How does an antibody grip a surface that mixes oily and charged groups? The site considered here, on an SRPBCC domain-containing protein from an Anaerolineales bacterium, combines hydrophobic side chains, basic residues on helices and loops dotted with aspartates. A binder has to cover the hydrophobic parts without leaving the charges cut off from water and short of a partner.

The target sequence: MRETMERRIRFQLDLKATPEEVWDAWLTAHTFFAPESKIDARPGGAYEMYFDLAAAPGSRGGEGLVFLALQRPHLISFTWNAPPHLADVRPQHTHITVRLEPLANGTRLHFCEDGFGQGGQWEQRIEYFRRAWGKVILPRLAYRFDKGPVDWAHPPDLDAYVDLVTEIRE

The starting antibody Fv: VH: QVQLQESGPGLVKPSETLSLTCSISGVTDELIDLSWIRQSPGKGLEWIGYIDEIGATHYNPSLKSRLTISVDTSKNQFSLKITSVTAADTAVYYCASLGGRRRREFSYWGQGTPVTVSS VL: EIVLTQSPATLSVSPGGRASLSCRASQSVDDYLSWYQQKPGQAPRLVIYGASNRATDISPRFSGSRSGTDFNLTISRMQSGDFAVYFCQQGYRFPYTFGQGTKLEIK

Backbone model:
């Protein structure tokens, strides 16, 4: 059966920061992830990212989302959703795990999103976030550790950082 | 290659809502950051705002209270709404995309659609 | 916001001549300045990006340069298709802004 394997989005990124610094950056999400956020750092606490600040509540980005596990400095896990315009699949949350492996001079970040459905808008949902994680958000995390927090009025040049993010194919 | 096409009513009454759609066609591996830009008679080009590839919006402060920009990637459609229009909103409206990895310049432009605000 | 001031407003050049157009930014925009060509009834077309890089399919007769906050577009050996309005645009900081334009006309 062609659909027996669970689909996943997986990336790897090496950073010249300690696991503690990388872990903490996911709690200061405004430095790389989104211009505004709501974060209650405990299992079941809110982990929301607001990209479209002019939209009505519920249509601003990652909303209704929670932390699942927090094991500083090596694990953060949370739920995620589709963008608002993919309304059929937006209520069905996916699951993200960020694992941090210490290196001699830094940290190897392992990113995984799974829990995708099949058919309908799921294909666009997967492709949307494969690009968003791989080409935008994870490169901005690397930028953040090289150049400092994102200035949301001065968009970062991500060219040097996109090639640092490796997609892991199954 | 990417092609952009604006559509919408050419005439809008004062105090009503201007509503435009930009359709995206062509083959691309790139995420498309789409902007609306307008050109009024005698005033040149004015950037209205954009929505980036992950849905973050950036609006020109001069218009922000009246603007909505949205995207539907399932339909390759990009929308602009400006509420409470006046004669000052009469312009040719372009959709345009940020090209290249620098995301600092507008590499692809639609043909533009003229909009007149008049009784 | 960052104001871009173009000069001159109109520039008359004979065919085969050389044009030099100026754009001054009100504050630093690093090299995030682009130039566009617009012919009547058409959308603008990207000519120069990053202060000095030619866009795809743009003739080497077009060149851009930067000195601090002063930027120039130079067009050598003017051809009939080069007579148009030219705009500069900064992509350094939101809101992105455009200059008011320089009309390049036949002398």
């Amino acid at each position: 059966m062609r659909e027996t394997m669970e689909r996943r989005i997986r990336f790897q990124l090496d950073l010249k920061a300690t696991p503690e610094e990388v872990w903490d950056a996911w709690l200061t999400a405004h430095t790389f992830f989104a211009p505004e956020s709501k974060i209650d750092a405990r299992p079941g606490g809110a982990y929301e990212m607001y990209f479209d600040l002019a939209a009505a509540p519920g249509s601003r980005g990652g909303e209704g989302l929670v932390f699942l596990a927090l094991q500083r400095p090596h694990l953060i896990s949370f739920t995620w959703n589709a963008p608002p315009h993919l309304a059929d699949v937006r209520p069905q949350h996916t699951h993200i795990t960020v694992r941090l492996e210490p290196l001699a001079n830094g940290t190897r970040l392992h990113f995984c999103e799974d829990g995708f459905g099949q058919g309908g808008q799921w294909e666009q949902r997967i492709e949307y976030f494969r690009r968003a994680w791989g080409k935008v958000i994870l490169p901005r995390l690397a930028y953040r550790f090289d150049k400092g927090p994102v200035d949301w009025a001065h968009p970062p040049d991500l060219d040097a950082y996109v090639d640092l993010v490796t997609e892991i194919r199954e | 290659q990417v092609q952009l096409q604006e559509s919408g009513p050419g005439l809008v009454k004062p105090s009503e809502t201007l509503s435009l759609t930009c359709s995206i066609s062509g083959v691309t591996d790139e995420l498309i950051d789409l902007s609306w830009i307008r050109q009024s008679p005698g005033k040149g080009l004015e950037w209205i705002g954009y929505i980036d590839e992950i849905g973050a919006t950036h609006y020109n402060p001069s218009l922000k209270s009246r603007l909505t920009i949205s995207v539907d990637t399932s339909k390759n459609q990009f929308s602009l709404k400006i509420t409470s229009v006046t004669a000052a909103d009469t312009a040719v409206y372009y959709c345009a995309s940020l090209g290249g990895r620098r995301r600092r310049e507008f590499s692809y432009w639609g043909q533009g659609t003229p909009v007149t605000v008049s009784s | 916001e960052i104001v871009l001031t173009q000069s001159p407003a109109t520039l008359s050049v004979s065919p085969g001549g050389r044009a030099s157009l100026s754009c001054r930014a009100s504050q630093s925009v690093d090299d995030y300045l682009s130039w566009y060509q617009q012919k009547p009834g058409q959308a603008p077309r990207l000519v120069i990006y990053g202060a000095s890089n030619r866009a795809t399919d743009i003739s080497p007769r077009f060149s851009g340069s930067r000195s601090g906050t002063d930027f120039n577009l130079t067009i050598s050996r003017m051809q009939s298709g080069d007579f148009a309005v030219y705009f500069c645009q900064q992509g350094y900081r939101f809101p992105y802004t455009f200059g008011q334009g320089t009309k390049l006309e036949i002398k």

All structures and binding effects described here were computed, and none was measured in an experiment. Residues are numbered sequentially along each chain, not by an antibody scheme.

In the starting model, heavy-chain CDR-H2 lay against target F51 and the helical stretch from Y128 to V136, while CDR-H3 and the light chain met the target between D151 and V162. Each variant was built on the best design so far, the incumbent, and compared with it.

Heavy-chain L31->H/R102->I with light-chain R93->T ranked far worse than the start. Light-chain R93 had formed a salt bridge with target D151, which threonine cannot reproduce, and heavy-chain L31 had rested against target R131. Heavy-chain R102 had only grazed target D157 and D159. Removing two positive charges near aspartates may have hurt, but the variant could not be placed reliably.

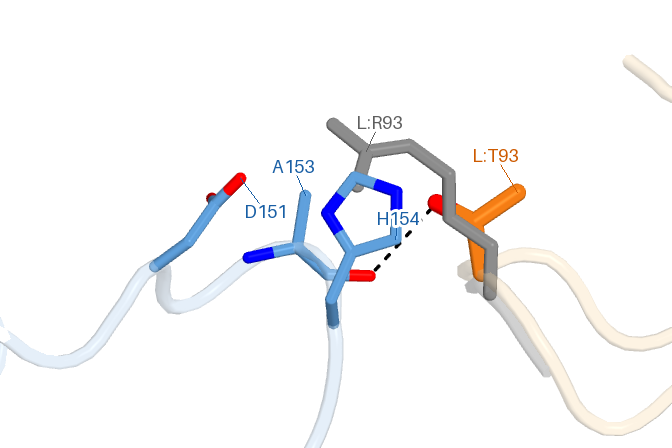
Light-chain R93->T beside target D151, A153 and H154, with the old side chain in gray, the new one in orange and target residues in blue. Dashes in these pictures mark polar contacts in a single prediction; the discussion ignores those that don't recur across predictions.

Heavy-chain D52->F/T57->V with light-chain Y96->L was predicted to be strongly deleterious. Heavy-chain T57 had hydrogen-bonded to target D52, and valine has a similar shape without the hydroxyl. Heavy-chain D52 and light-chain Y96 had made marginal contact with target R140 and P155, respectively. No dependable complex emerged to show which swap mattered.

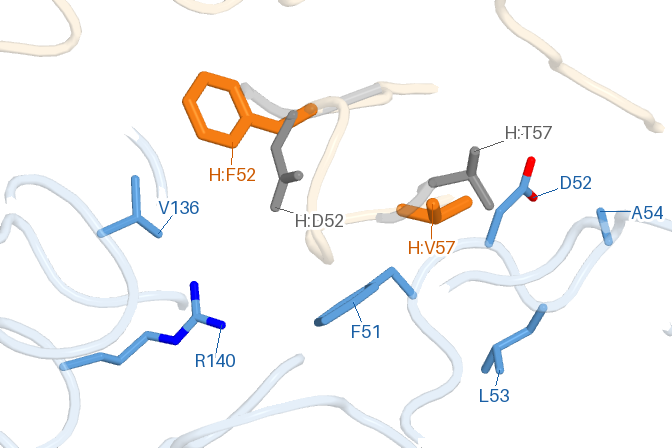
Heavy-chain D52->F/T57->V near target F51, D52 and R140.

With heavy-chain R101->K/R104->N and light-chain Y32->E, predicted binding was essentially unchanged. The arginines gave up salt bridges to target D159 and D157, and the tyrosine's hydrogen bond to target D157 disappeared. These links may have been worth little, as is common where water competes for polar groups.

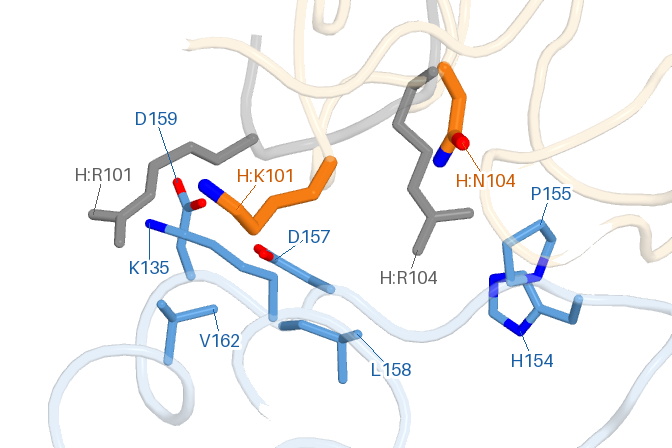
Heavy-chain R101->K/R104->N alongside target P155, D157 and D159.

Heavy-chain L31->E was predicted to be neutral. Packing against target R131 gave way to a salt bridge with it, while heavy-chain T73 lost its hydrogen bond to target H85. The new charge pair apparently brought no net gain, and the start remained the incumbent.

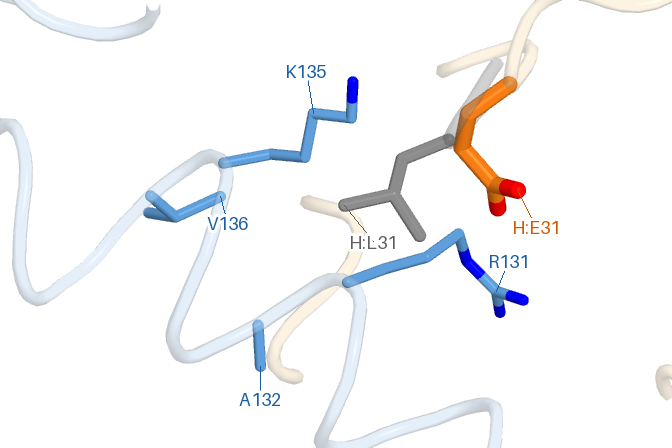
Heavy-chain L31->E facing target R131, A132, K135 and V136.

Heavy-chain I54->L/A56->Q/H58->F with light-chain F94->L ranked worse. Both leucines kept their predecessors' contacts, and heavy-chain Q56 and F58 both leaned on target W152. Farther away, target D157 lost its bonds to heavy-chain R104 and light-chain Y32 and paired with heavy-chain R103 instead. This mix of gains and losses did not clearly explain the decline.

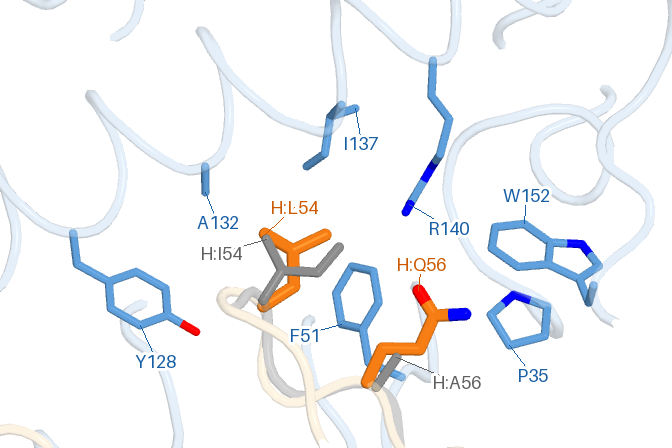
Heavy-chain I54->L/A56->Q among target P35, F51, Y128 and W152.

Heavy-chain H58->K was expected to reduce affinity sharply. The histidine had only brushed target W152, and the lysine variant had no trustworthy placement. A positive charge may be unwelcome here, although so slight a contact does not account for so large an effect.

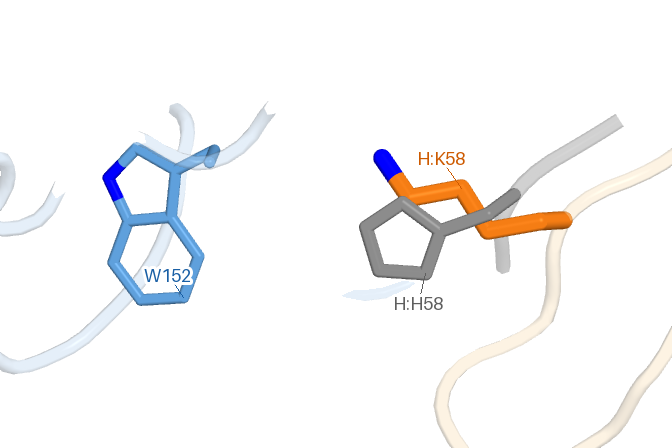
Heavy-chain H58->K next to target W152.

Heavy-chain I54->L on its own was predicted to boost binding, and it became the incumbent. Leucine nestled against the same target residues as isoleucine: F51, A132, V136 and I137. Two backbone hydrogen bonds were lost, from this position to target Y128 and from heavy-chain T57 to target F51. Moving the side-chain branch one carbon outward may have suited the hydrophobic patch, though the contacts alone showed no gain. The earlier setback involving this swap therefore probably arose from its companions.

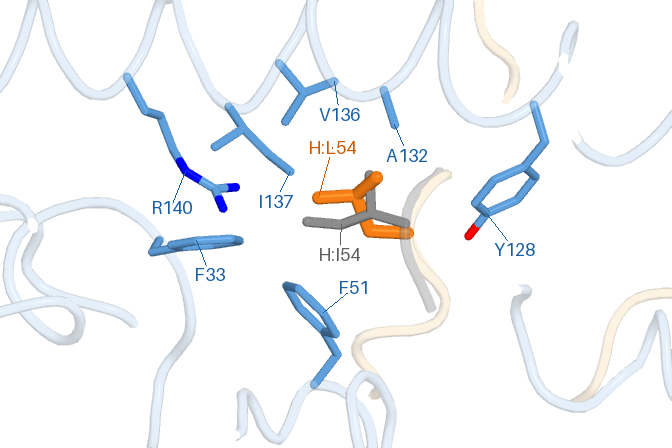
Heavy-chain I54->L amid target F51, Y128, A132, V136 and I137.

Heavy-chain R102->N/R104->V with light-chain R93->F ranked far below the new incumbent. The antibody adopted a different pose, with light-chain F93 against target G120, Q121 and Q124, and the two heavy-chain residues near target H85. Gone were the light-chain salt bridge to target D151 and the hydrogen bonds from heavy-chain R104 to target H154 and P155. Losing three arginines plausibly released this acidic loop.

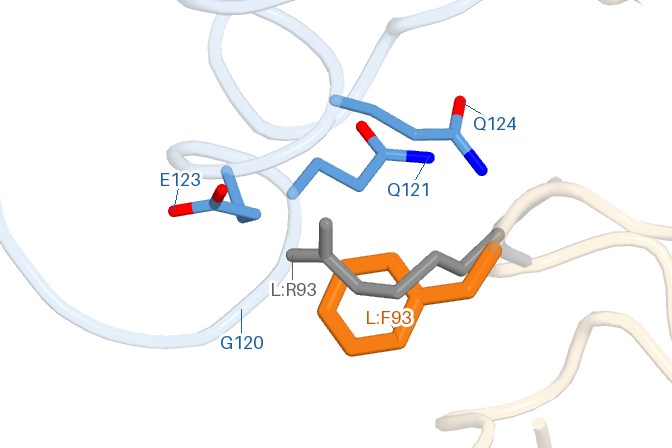
Light-chain R93->F with target G120, Q121, E123 and Q124, the earlier binder laid onto the variant's pose.

Heavy-chain H58->F left predicted binding about the same and was not kept. Phenylalanine made less contact with target W152 than histidine had in the incumbent. Meanwhile heavy-chain D29 gained a backbone hydrogen bond to target R131 and heavy-chain L31 reached target A132, perhaps balancing the loss.

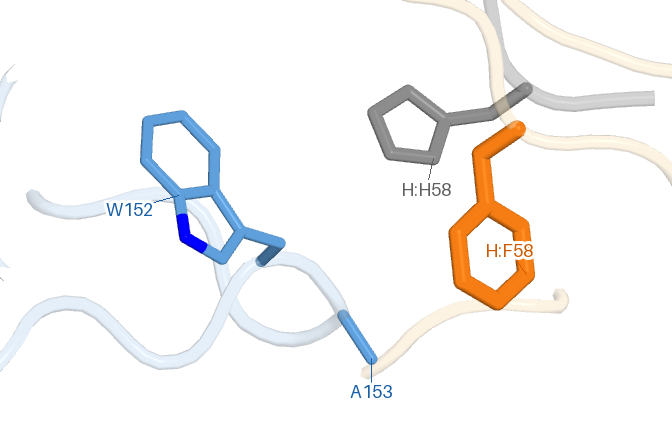
Heavy-chain H58->F beside target W152 and A153.

Heavy-chain L54->F/Y59->R/R103->H with light-chain Y92->F was predicted to diminish binding greatly. No convincing pose was found. A phenyl ring may have been too bulky for the patch that held heavy-chain L54. However, heavy-chain Y59 and light-chain Y92 had also contacted target A54 and H154, respectively, so the cause remained open.

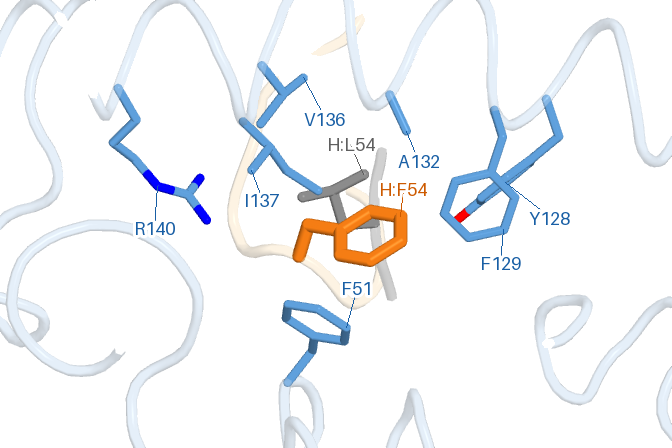
Heavy-chain L54->F among target F51, Y128, A132 and V136.

For heavy-chain L54->N/T57->D/R101->L with light-chain Y32->T, predicted binding was much reduced. The binding geometry was uncertain, but the old contacts suggested two problems. Asparagine would put a polar amide against target F51, V136 and I137, and aspartate would face the like charge of target D52.

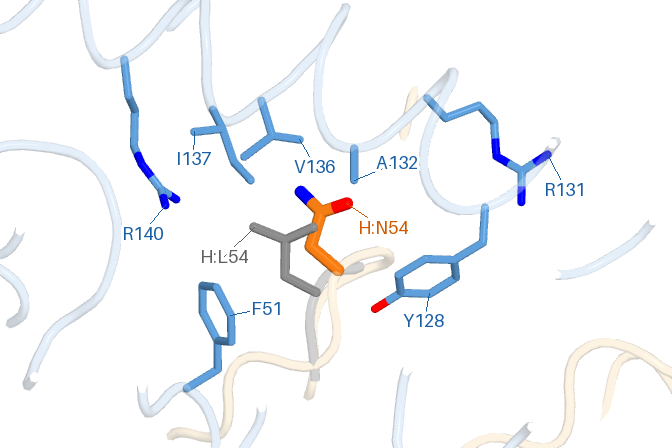
Heavy-chain L54->N near target F51, V136 and I137, with the variant laid onto the incumbent's pose.

Heavy-chain L54->Y/A56->R/H58->N ranked far worse. The old residues had covered target F51, the neighboring helix and W152, and the variant yielded no reliable complex. Putting two much larger side chains beside target F51 may have crowded it.

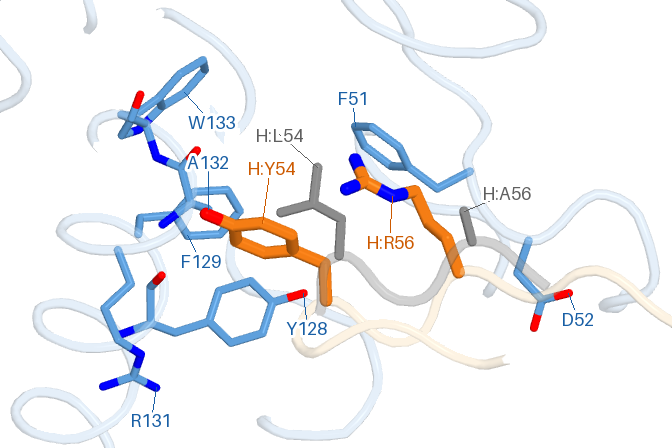
Heavy-chain L54->Y/A56->R near target F51, D52 and Y128, with the variant laid onto the incumbent's pose.

Heavy-chain L31->F/L34->W with light-chain G91->V was expected to enhance affinity, and all three swaps were carried forward. Heavy-chain F31 stayed against target R131 and exchanged contact with K135 for V136, plausibly extending the hydrophobic cover of the helix. The other two positions had no consistent target contact before or after. They might have shaped the antibody's loops, so phenylalanine could not take sole credit.

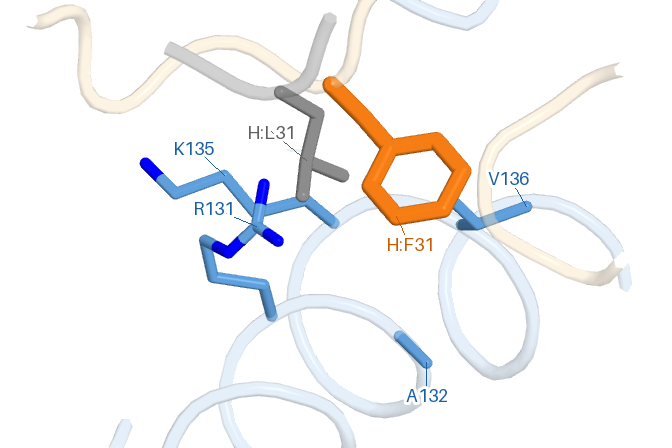
Heavy-chain L31->F facing target R131, A132, K135 and V136.

Heavy-chain D29->H/L54->V/A56->P with light-chain F94->L was predicted to be deleterious. The shorter valine no longer packed against target F51 or Y128, a possible cause, even though proline added contacts with target P35 and W152. Histidine only skimmed target R131. Light-chain L94 kept the old contacts with target A153 and P155, but both variants carrying it ranked worse.

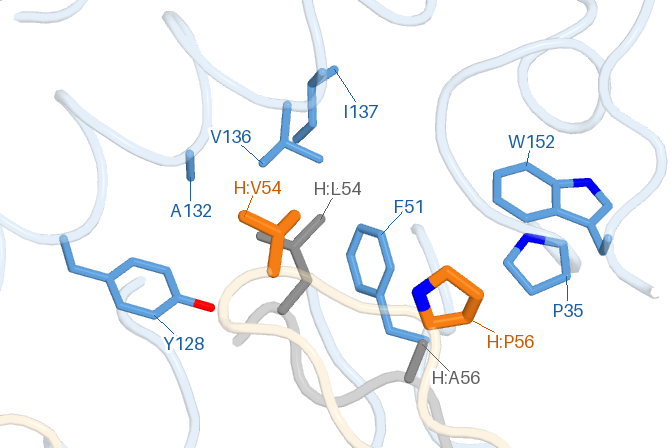
Heavy-chain L54->V/A56->P among target P35, F51, Y128 and W152.

Heavy-chain A56->Q/T57->R/H58->N/E105->G was predicted to be beneficial and replaced the incumbent. Glutamine stayed against target F51 and added a hydrogen bond to target R140. Arginine turned a hydrogen bond with target D52 into a salt bridge. Asparagine lightly touched target W152, A153 and P155, and heavy-chain position 105 had no lasting contact. The new polar pairs may have outweighed the packing that heavy-chain L54 lost with target A132 and V136, but no swap was tested alone.

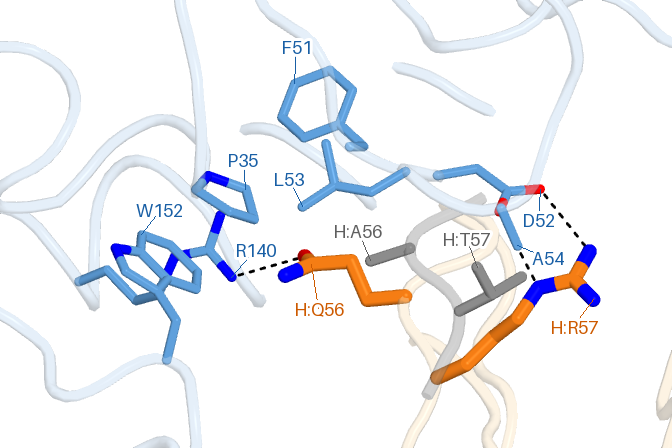
Heavy-chain A56->Q/T57->R beside target F51, D52, A54 and R140.

That variant was the best overall, ranking far better than the start with a confidently predicted interface. It carried heavy-chain L31->F/L34->W/I54->L/A56->Q/T57->R/H58->N/E105->G and light-chain G91->V.

Its sequence: VH: QVQLQESGPGLVKPSETLSLTCSISGVTDEFIDWSWIRQSPGKGLEWIGYIDELGQRNYNPSLKSRLTISVDTSKNQFSLKITSVTAADTAVYYCASLGGRRRRGFSYWGQGTPVTVSS VL: EIVLTQSPATLSVSPGGRASLSCRASQSVDDYLSWYQQKPGQAPRLVIYGASNRATDISPRFSGSRSGTDFNLTISRMQSGDFAVYFCQQVYRFPYTFGQGTKLEIK

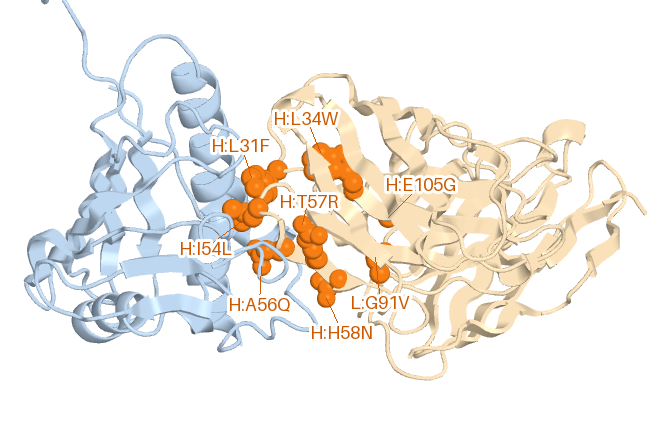
The whole final complex, with the target in pale blue, the binder in pale orange and side chains that differ from the start as orange spheres.

The predictions favored a hydrophobic center with matched polar groups around it. Heavy-chain L54 and F31 together covered target F51, Y128, A132 and V136. Leucine at heavy-chain 54 was the only gain isolated by a single swap. Variants with valine, asparagine or an aromatic ring there all ranked lower, though always with other changes. Beside this center, the favored combination offered heavy-chain Q56 to target R140 and a positive heavy-chain R57 to target D52, while heavy-chain E53 paired with target R131.

Along the target's H154 to D157 loop, the final contacts came from heavy-chain R102 and light-chain Y32, R93 and F94. Some salt bridges in this region appeared dispensable, but both variants that removed heavy-chain R102 and light-chain R93 ranked far worse. The predictions thus favored keeping those arginines, avoiding lysine at heavy-chain 58 and, more tentatively, avoiding a negative charge opposite target D52.